# Substitutions in a minibinder against a Pseudomonas zinc-binding protein

The target is a zinc-binding protein from Pseudomonas.

Target sequence: MHYLLFTFALLLSGATLANEHRSHEHDSLDAHVHGEAQLDVALEGKLLELQLHSPAMNLAGFERAPANAREQARLNAVRDFLTQPEKVFMLAPEAGCALEREAVSSELFGVAAGDEDHLALHDEASEAEPADDHHDIHAYYQFTCAKPQALRSIDLRNLFRQYPGLHELDVQLIGPRGQKGQTLNARNPILQF

Starting binder: MKRKKDLLENIKKFVIRQKKWYKRFGFDDEEFFFKRRRRILIDKLGMSEDEIAEIFRKVESRR

Predicted complex (target, then binder):
């Protein structure tokens, strides 16, 4: 992690020289990835795997234990939406993709409202985020697709419509033509294989 | 500095993230994980056995 931070610090300089890349990580220091999430996609043979990783802020609008029943309900709604991958990902019906495995996880799920005894009580004002994925939401999906050649794209428009706080989705894809990166947003929500 | 070197680094990060996900969700089918990633790296990305071994060694050095 420290070399990733050194890489990001140097890559913030390098992100300045990495022209044409979406500058999704600014030197603003405050929002380590506010508005940004990751999607990793691997298609090999008939097996499609997708892994979504987002800070809770993008989906729930906060990054802490829920303070009340309204915030609990918001976290529950996020979990409920993400457990319906057929709504999250618009896959071509011709590909015949059937869900084999899914899992949705966050340390924020199931936390009682007003439970503040977690890491937030450590008074770590100057220690930014030693383990920031404590407030992240993760989802994993595995499909078997009868006709994977029909998967020319995956449309993520519903994810962006559901969560206006999600501004960018950084996609890394290993698919029929190798590896590629693609940045999606509400105006360009379609991953091309 | 070739684009192949940048590709190798991106692939290392990709596989490391995927292994972290298997661990996070309690998936214990590591043989399936490595067998599938090996097939992808050879068939889709044309990687050599030495490149694959380096990637997997880096992935396994993470606890």
């Amino acid at each position: 992690m420290h070399y990733l931070l050194f890489t990001f610090a140097l890559l913030l300089s390098g992100a300045t020289l990495a022209n044409e890349h979406r500058s999704h990580e600014h030197d603003s220091l405050d929002a380590h990835v506010h508005g940004e999430a990751q999607l990793d996609v691997a298609l090999e043979g008939k097996l499609l795997e997708l892994q979504l990783h987002s800070p809770a802020m993008n989906l729930a609008g906060f990054e802490r234990a829920p303070a009340n029943a309204r915030e609990q309900a918001r976290l529950n709604a996020v979990r409920d939406f993400l457990t319906q991958p057929e709504k999250v990902f618009m896959l071509a019906p011709e590909a015949g993709c059937a869900l084999e495995r899914e899992a949705v996880s966050s340390e924020l799920f199931g936390v009682a409202a007003g439970d503040e005894d977690h890491l937030a009580l450590h008074d770590e004002a100057s220690e930014a985020e030693p383990a920031d994925d404590h407030h992240d939401i993760h989802a994993y999906y595995q499909f078997t697709c009868a006709k994977p050649q029909a998967l020319r794209s995956i449309d993520l428009r519903n994810l962006f419509r559901q969560y206006p706080g999600l501004h960018e989705l950084d996609v890394q894809l290993i698919g029929p033509r190798g590896q590629k990166g693609q940045t999606l947003n509400a105006r360009n929500p379609i991953l091309q294989f | 500095m070739k684009r192949k070197k940048d590709l190798l680094e991106n692939i290392k990060k990709f596989v490391i993230r995927q292994k972290k996900w298997y661990k996070r969700f309690g998936f214990d089918d590591e043989e399936f994980f490595f067998k599938r990633r090996r097939r992808i790296l050879i068939d889709k990305l044309g990687m050599s056995e030495d490149e694959i071994a380096e990637i997997f060694r880096k992935v396994e050095s993470r606890r």

All structures and binding effects described here come from computation, and none has been measured in the laboratory.

## Step 1: Arg17→Tyr and Lys20→Arg

Made together in the binder's first helix, Arg17→Tyr and Lys20→Arg are predicted to be harmful. In the starting design, Arg17 forms a salt bridge with target Asp40, and Lys20 forms one with target Asp133. The variant cannot be placed reliably on the target. Arginine preserves the charge at position 20 while tyrosine removes it at 17, making the latter the likelier cause, though this step does not separate them. The starting design remains the current lead.

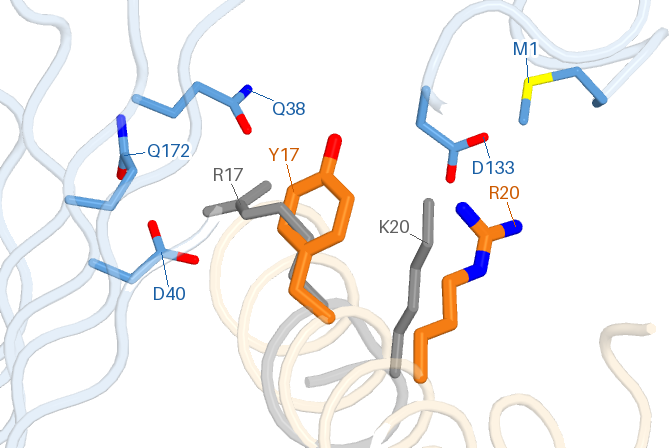
Arg17→Tyr and Lys20→Arg laid onto the earlier pose near target Asp40 and Asp133, with old side chains gray, new ones orange and target residues blue. Here and below, any dashes link polar atoms that lie close in one sampled model; the discussion ignores those that don't recur across predictions.

## Step 2: Phe27→Arg

The substitution Phe27→Arg, in the loop after the first helix, is predicted to be harmful. Phe27 rests against target Arg101 and Tyr140, and its replacement leaves no dependable binding pose. An aromatic ring suits both neighbours, so its loss probably matters, and a positive charge beside Arg101 may add repulsion. Phe27 stays.

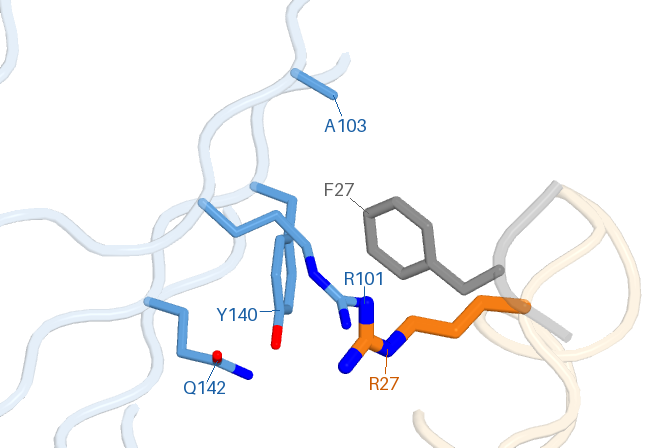
Phe27→Arg superimposed on the earlier pose, beside target Arg101 and Tyr140.

## Step 3: Gln18→Ser

Gln18→Ser, in the first helix, is predicted to be harmless, though it offers no gain. Where glutamine lies against target Gln51, serine makes a hydrogen bond to it. The pose shifts: binder Phe14 reaches target Val41, while binder Arg24 loses its salt bridge to target Asp133. Such gains and losses may cancel, and the substitution is not kept.

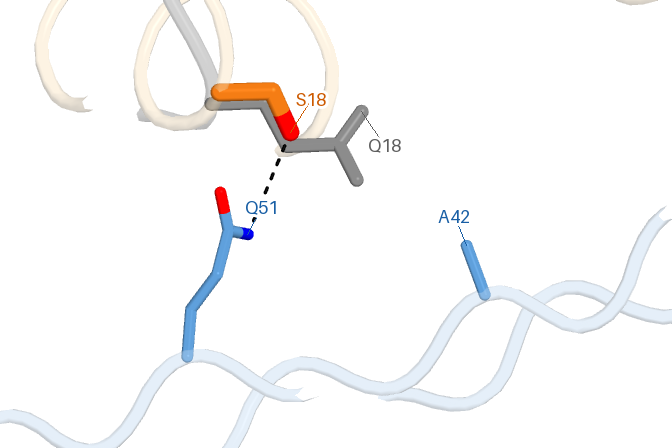
Gln18→Ser with target Ala42 and Gln51.

## Step 4: Gln18→Leu

At the same position, Gln18→Leu is predicted to be harmful, and the current lead keeps its glutamine. No trustworthy pose emerges to succeed the contact with target Gln51. Since glutamine and serine both serve, the site appears to prefer a polar group beside the target's amide, which a branched hydrocarbon cannot supply.

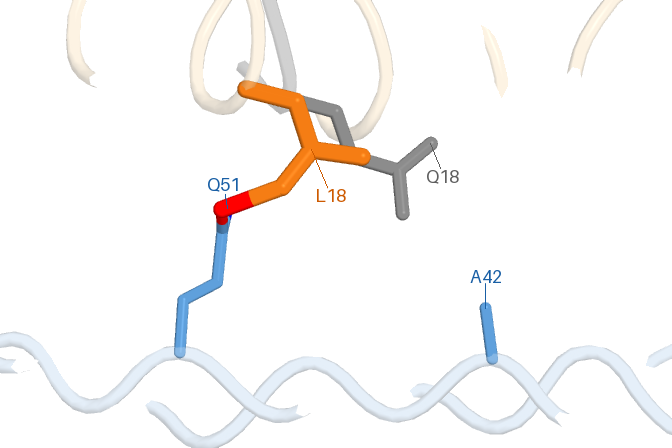
Gln18→Leu beside target Ala42 and Gln51.

## Step 5: Leu7→Ser

Early in the first helix, Leu7→Ser is predicted to be harmless, leaving the design about as it was. Leucine sits against target Gln179, which serine only grazes, and binder Phe14 picks up target Val41. The leucine contact seems to contribute little, but with nothing gained the current lead is unchanged.

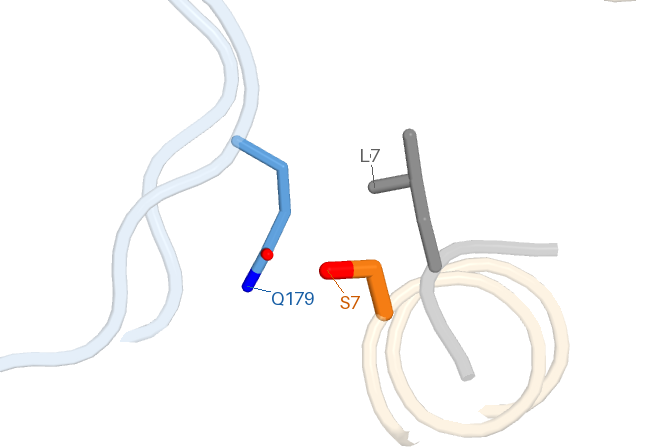
Leu7→Ser next to target Gln179.

## Step 6: Phe27→Leu, Phe32→Glu and Arg36→His

The combination of Phe27→Leu in the loop with Phe32→Glu and Arg36→His in the second helix is predicted to be harmful. Beforehand, Phe27 covers target Arg101 and Tyr140, and Phe32 touches target Leu47. Arg36 forms salt bridges with target Glu44 and Glu49 and hydrogen bonds to the target backbone at Ala42 and Leu47. The variant's position on the target is uncertain, and it is set aside. Losing aromatic rings or bringing a negative charge toward an acidic surface could be responsible, but no single substitution can be blamed.

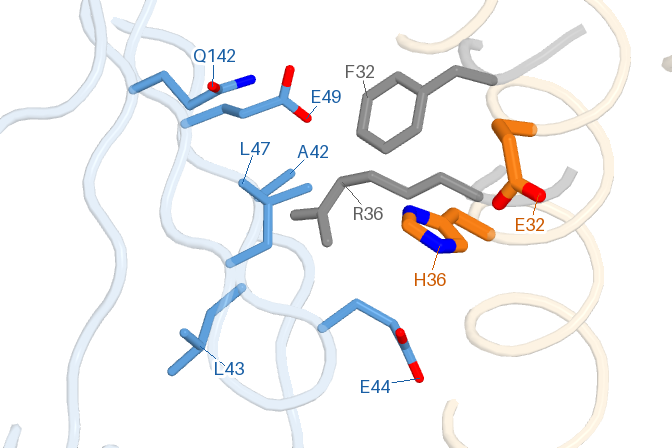
Arg36→His and Phe32→Glu near target Glu44, Leu47 and Glu49.

## Step 7: Leu7→Glu and Ile11→Val

Paired in the first helix, Leu7→Glu and Ile11→Val are predicted to be helpful, and the variant becomes the current lead. Both old residues contact target Gln179, with Ile11 also reaching target Ile174, whereas the new ones merely brush Gln179. Binder Lys13 and Phe14 gain contacts with target Leu29 and Val41 respectively. However, the salt bridges of binder Arg24 and Asp29 disappear, as does the contact of binder Phe32 with target Leu47. These changes do not readily explain the improvement, which belongs to the pair jointly.

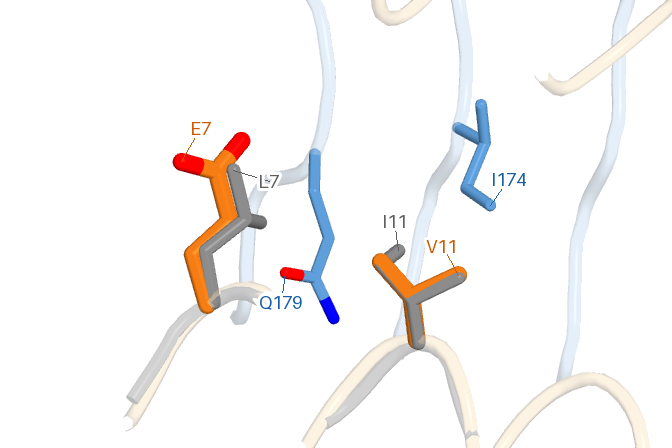
Ile11→Val and Leu7→Glu with target Ile174 and Gln179.

## Step 8: Phe14→Tyr, Arg24→Leu and Arg39→Asn

Taken together, Phe14→Tyr and Arg24→Leu in the first helix and Arg39→Asn in the second are predicted to be harmful. Phe14 spans target Asp40, Val41, Ala42, Gln172 and Ile174, but tyrosine retains only Asp40 and Ile174, perhaps because its hydroxyl fits poorly on this partly nonpolar patch. Leu24 stays against target His138 without arginine's hydrogen bond, and Asn39 all but loses target Glu44. Binder Tyr22 also gives up its hydrogen bond to target Glu49. Any of these losses could contribute, and none of the substitutions is carried forward.

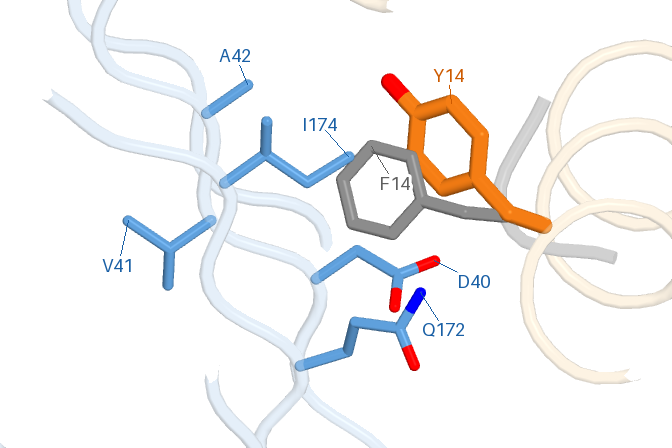
Phe14→Tyr among target Asp40, Val41, Ala42, Gln172 and Ile174.

## Step 9: Arg17→Tyr

On its own, Arg17→Tyr is predicted to be severely harmful. In the current lead, the arginine lies along target Gln38 and Asp40 and pairs with the charge of Asp40. With tyrosine, no credible pose is found. A neutral, rigid ring cannot replace that salt bridge, which suggests that Arg17 anchors the helix and that its loss could account for step 1. Arginine is retained.

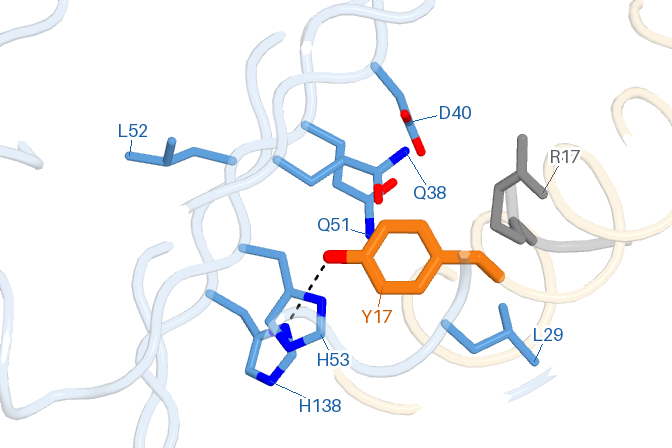
Arg17→Tyr with target residues including Gln38, Asp40 and Gln51.

## Step 10: Trp21→Thr

Trp21→Thr, also in the first helix, is predicted to be very helpful and yields the new current lead. Tryptophan lies over target Gln51, His53 and His138. The much smaller threonine forms a hydrogen bond with Gln51 and nestles against it and target Tyr140. Binder Arg17 gains a backbone hydrogen bond with Gln51, although binder Lys20 loses its salt bridges to target Asp30 and Asp133. Plausibly, the bulky indole holds the helix away from the target's strands, while a small polar side chain lets it settle.

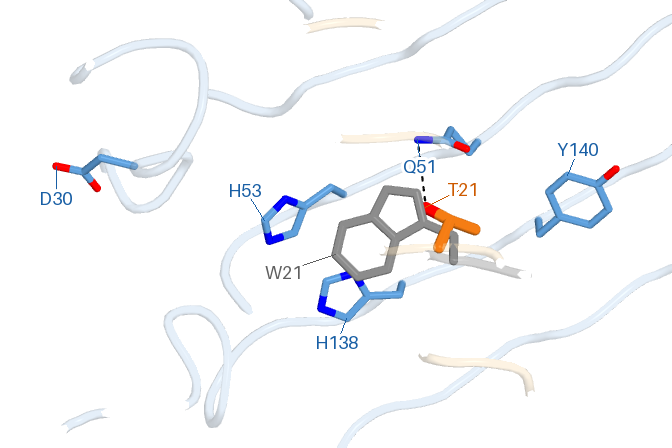
Trp21→Thr near target Gln51, His53, His138 and Tyr140.

## Step 11: Arg36→His, Asp43→Asn and Ser61→Lys

Combining Arg36→His and Asp43→Asn in the second helix with Ser61→Lys in the third is predicted to be helpful, and all three enter the current lead. His36 gives up arginine's salt bridge to target Glu44 but touches both that residue and target Leu47. Asp43 places a negative charge near Glu44, whereas neutral Asn43 makes a hydrogen bond to it. Position 61 has no persistent target contact in either form. In addition, binder Lys44 gains a salt bridge to target Glu44, and binder Phe32 returns to target Leu47. Relief of charge repulsion is an attractive explanation, although Asp43→Asn is not tested alone.

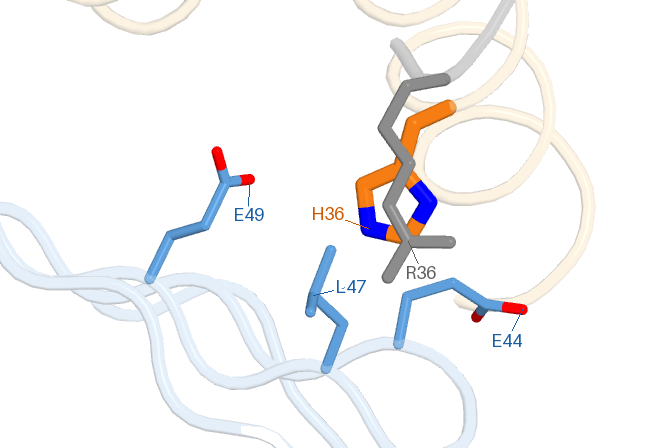
Arg36→His beside target Glu44, Leu47 and Glu49.

## Step 12: Arg24→Leu

Alone, Arg24→Leu is predicted to be harmless, with no advantage that would displace the current lead. By this stage Arg24 again forms a salt bridge with target Asp133, alongside its hydrogen bond to target His138. Leucine loses both but still leans on His138, so those polar bonds appear dispensable. This points toward the other substitutions as the trouble in step 8, although the binder has since changed.

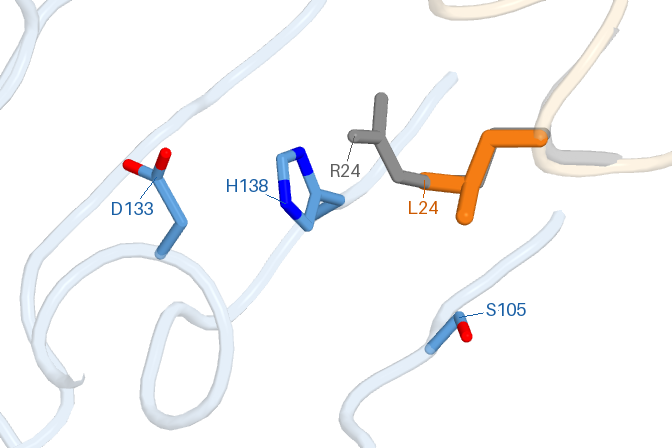
Arg24→Leu with target Ser105, Asp133 and His138.

## Step 13: Arg17→Asn, Phe25→Trp and Phe32→Ile

As a group, Arg17→Asn, Phe25→Trp and Phe32→Ile are predicted to be strongly harmful, and they are discarded. Arg17 bonds with target Asp40 and Gln51, and Phe32 contacts target Leu47. Phe25, at the end of the first helix, sits across the target strands bearing Ala103 to Ser105 and His138 to Tyr140. The variant has no reliable pose. Asparagine lacks arginine's reach and charge, and tryptophan may not fit where phenylalanine does, but the individual effects are unresolved.

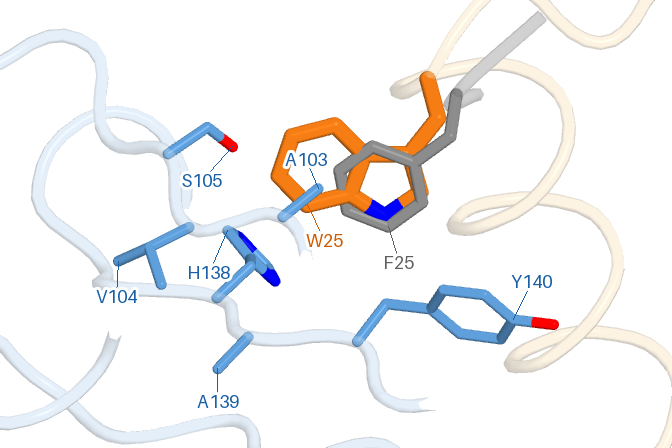
Phe25→Trp against target Ala103, Val104, Ser105, His138, Ala139 and Tyr140.

## Step 14: Arg24→Lys and Phe25→Tyr

The neighbouring substitutions Arg24→Lys and Phe25→Tyr are predicted to be harmful. Lysine keeps contact with target His138 but loses the hydrogen bond to it and the salt bridge to target Asp133. Tyrosine gains hydrogen bonds to target Ser105 and the His138 backbone, yet no longer packs against Val104, His138 or Ala139. Because leucine is tolerated at position 24, suspicion falls on Tyr25, whose new bonds may not repay the poorer fit. Neither substitution is isolated, and neither is kept.

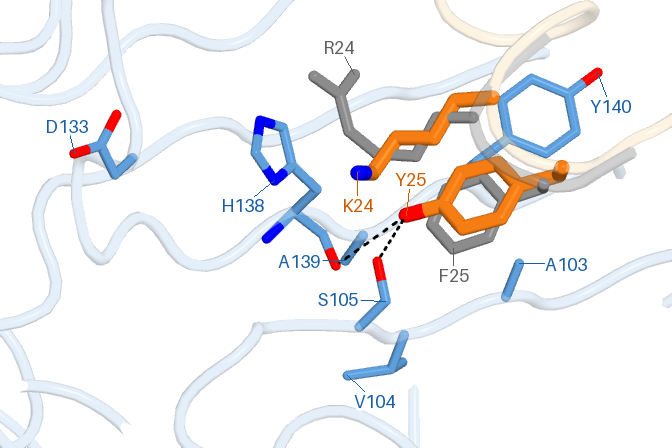
Phe25→Tyr and Arg24→Lys near target Ser105, Asp133, His138 and Tyr140.

## Step 15: Arg17→Gln and Phe27→Gln

Jointly, Arg17→Gln and Phe27→Gln are predicted to be highly harmful, so the current lead stands. Gln17 only skims target Asp40, Gln51 and His53, without the former salt bridge or backbone hydrogen bond. Gln27 makes a hydrogen bond to target Arg101 in place of the ring's packing against Arg101 and Tyr140. Binder Phe32 also loses target Leu47. The result agrees with the single substitutions at both positions, though it cannot be divided between them.

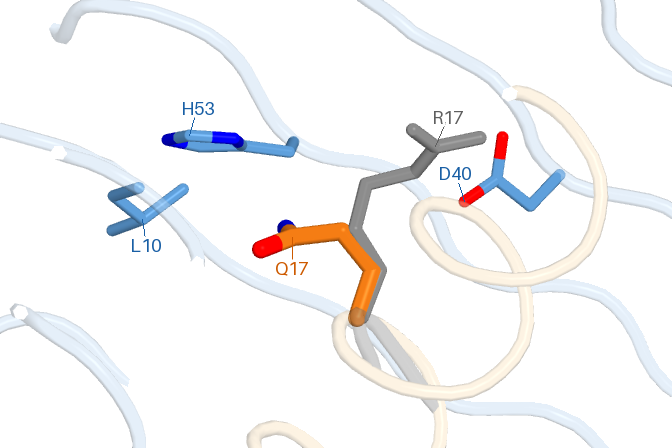
Arg17→Gln with the old binder laid onto the new pose, showing target Leu10, Asp40 and His53.

## The final design

The best design is the one reached in step 11, carrying Leu7→Glu, Ile11→Val, Trp21→Thr, Arg36→His, Asp43→Asn and Ser61→Lys. It is predicted to be far better than the starting binder, and its interface is modelled with confidence.

Final binder: MKRKKDELENVKKFVIRQKKTYKRFGFDDEEFFFKHRRRILINKLGMSEDEIAEIFRKVEKRR

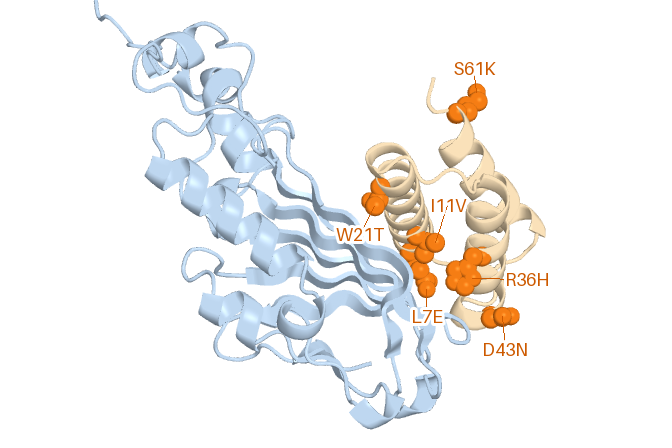
The whole final complex, with the target pale blue, the binder pale orange and side chains that differ from the start as orange spheres.

## What this target wants from a binder

The predictions favor a long, positive side chain at binder position 17, facing target Asp40, and an aromatic ring at 27, against target Arg101 and Tyr140. Every variant that replaces Arg17 or Phe27 fares worse. Phenylalanine also appears preferable at 14 and 25, where it lies across the target's strands, although the alternatives are tested only in combination.

Beside target Gln51, the predictions favor polar side chains: glutamine or serine at binder position 18, and the small threonine at 21, the clearest gain from a single substitution. Around target Glu44 they lean toward neutral or positive partners, such as binder His36, Asn43 and Lys44. Binder positions 7 and 24 are more permissive.

The features to avoid, on these predictions, are tryptophan's bulk at binder position 21, leucine at 18, loss of the charge at 17 or the ring at 27 and, more tentatively, enlarged rings at 14 and 25 or an acidic residue facing target Glu44.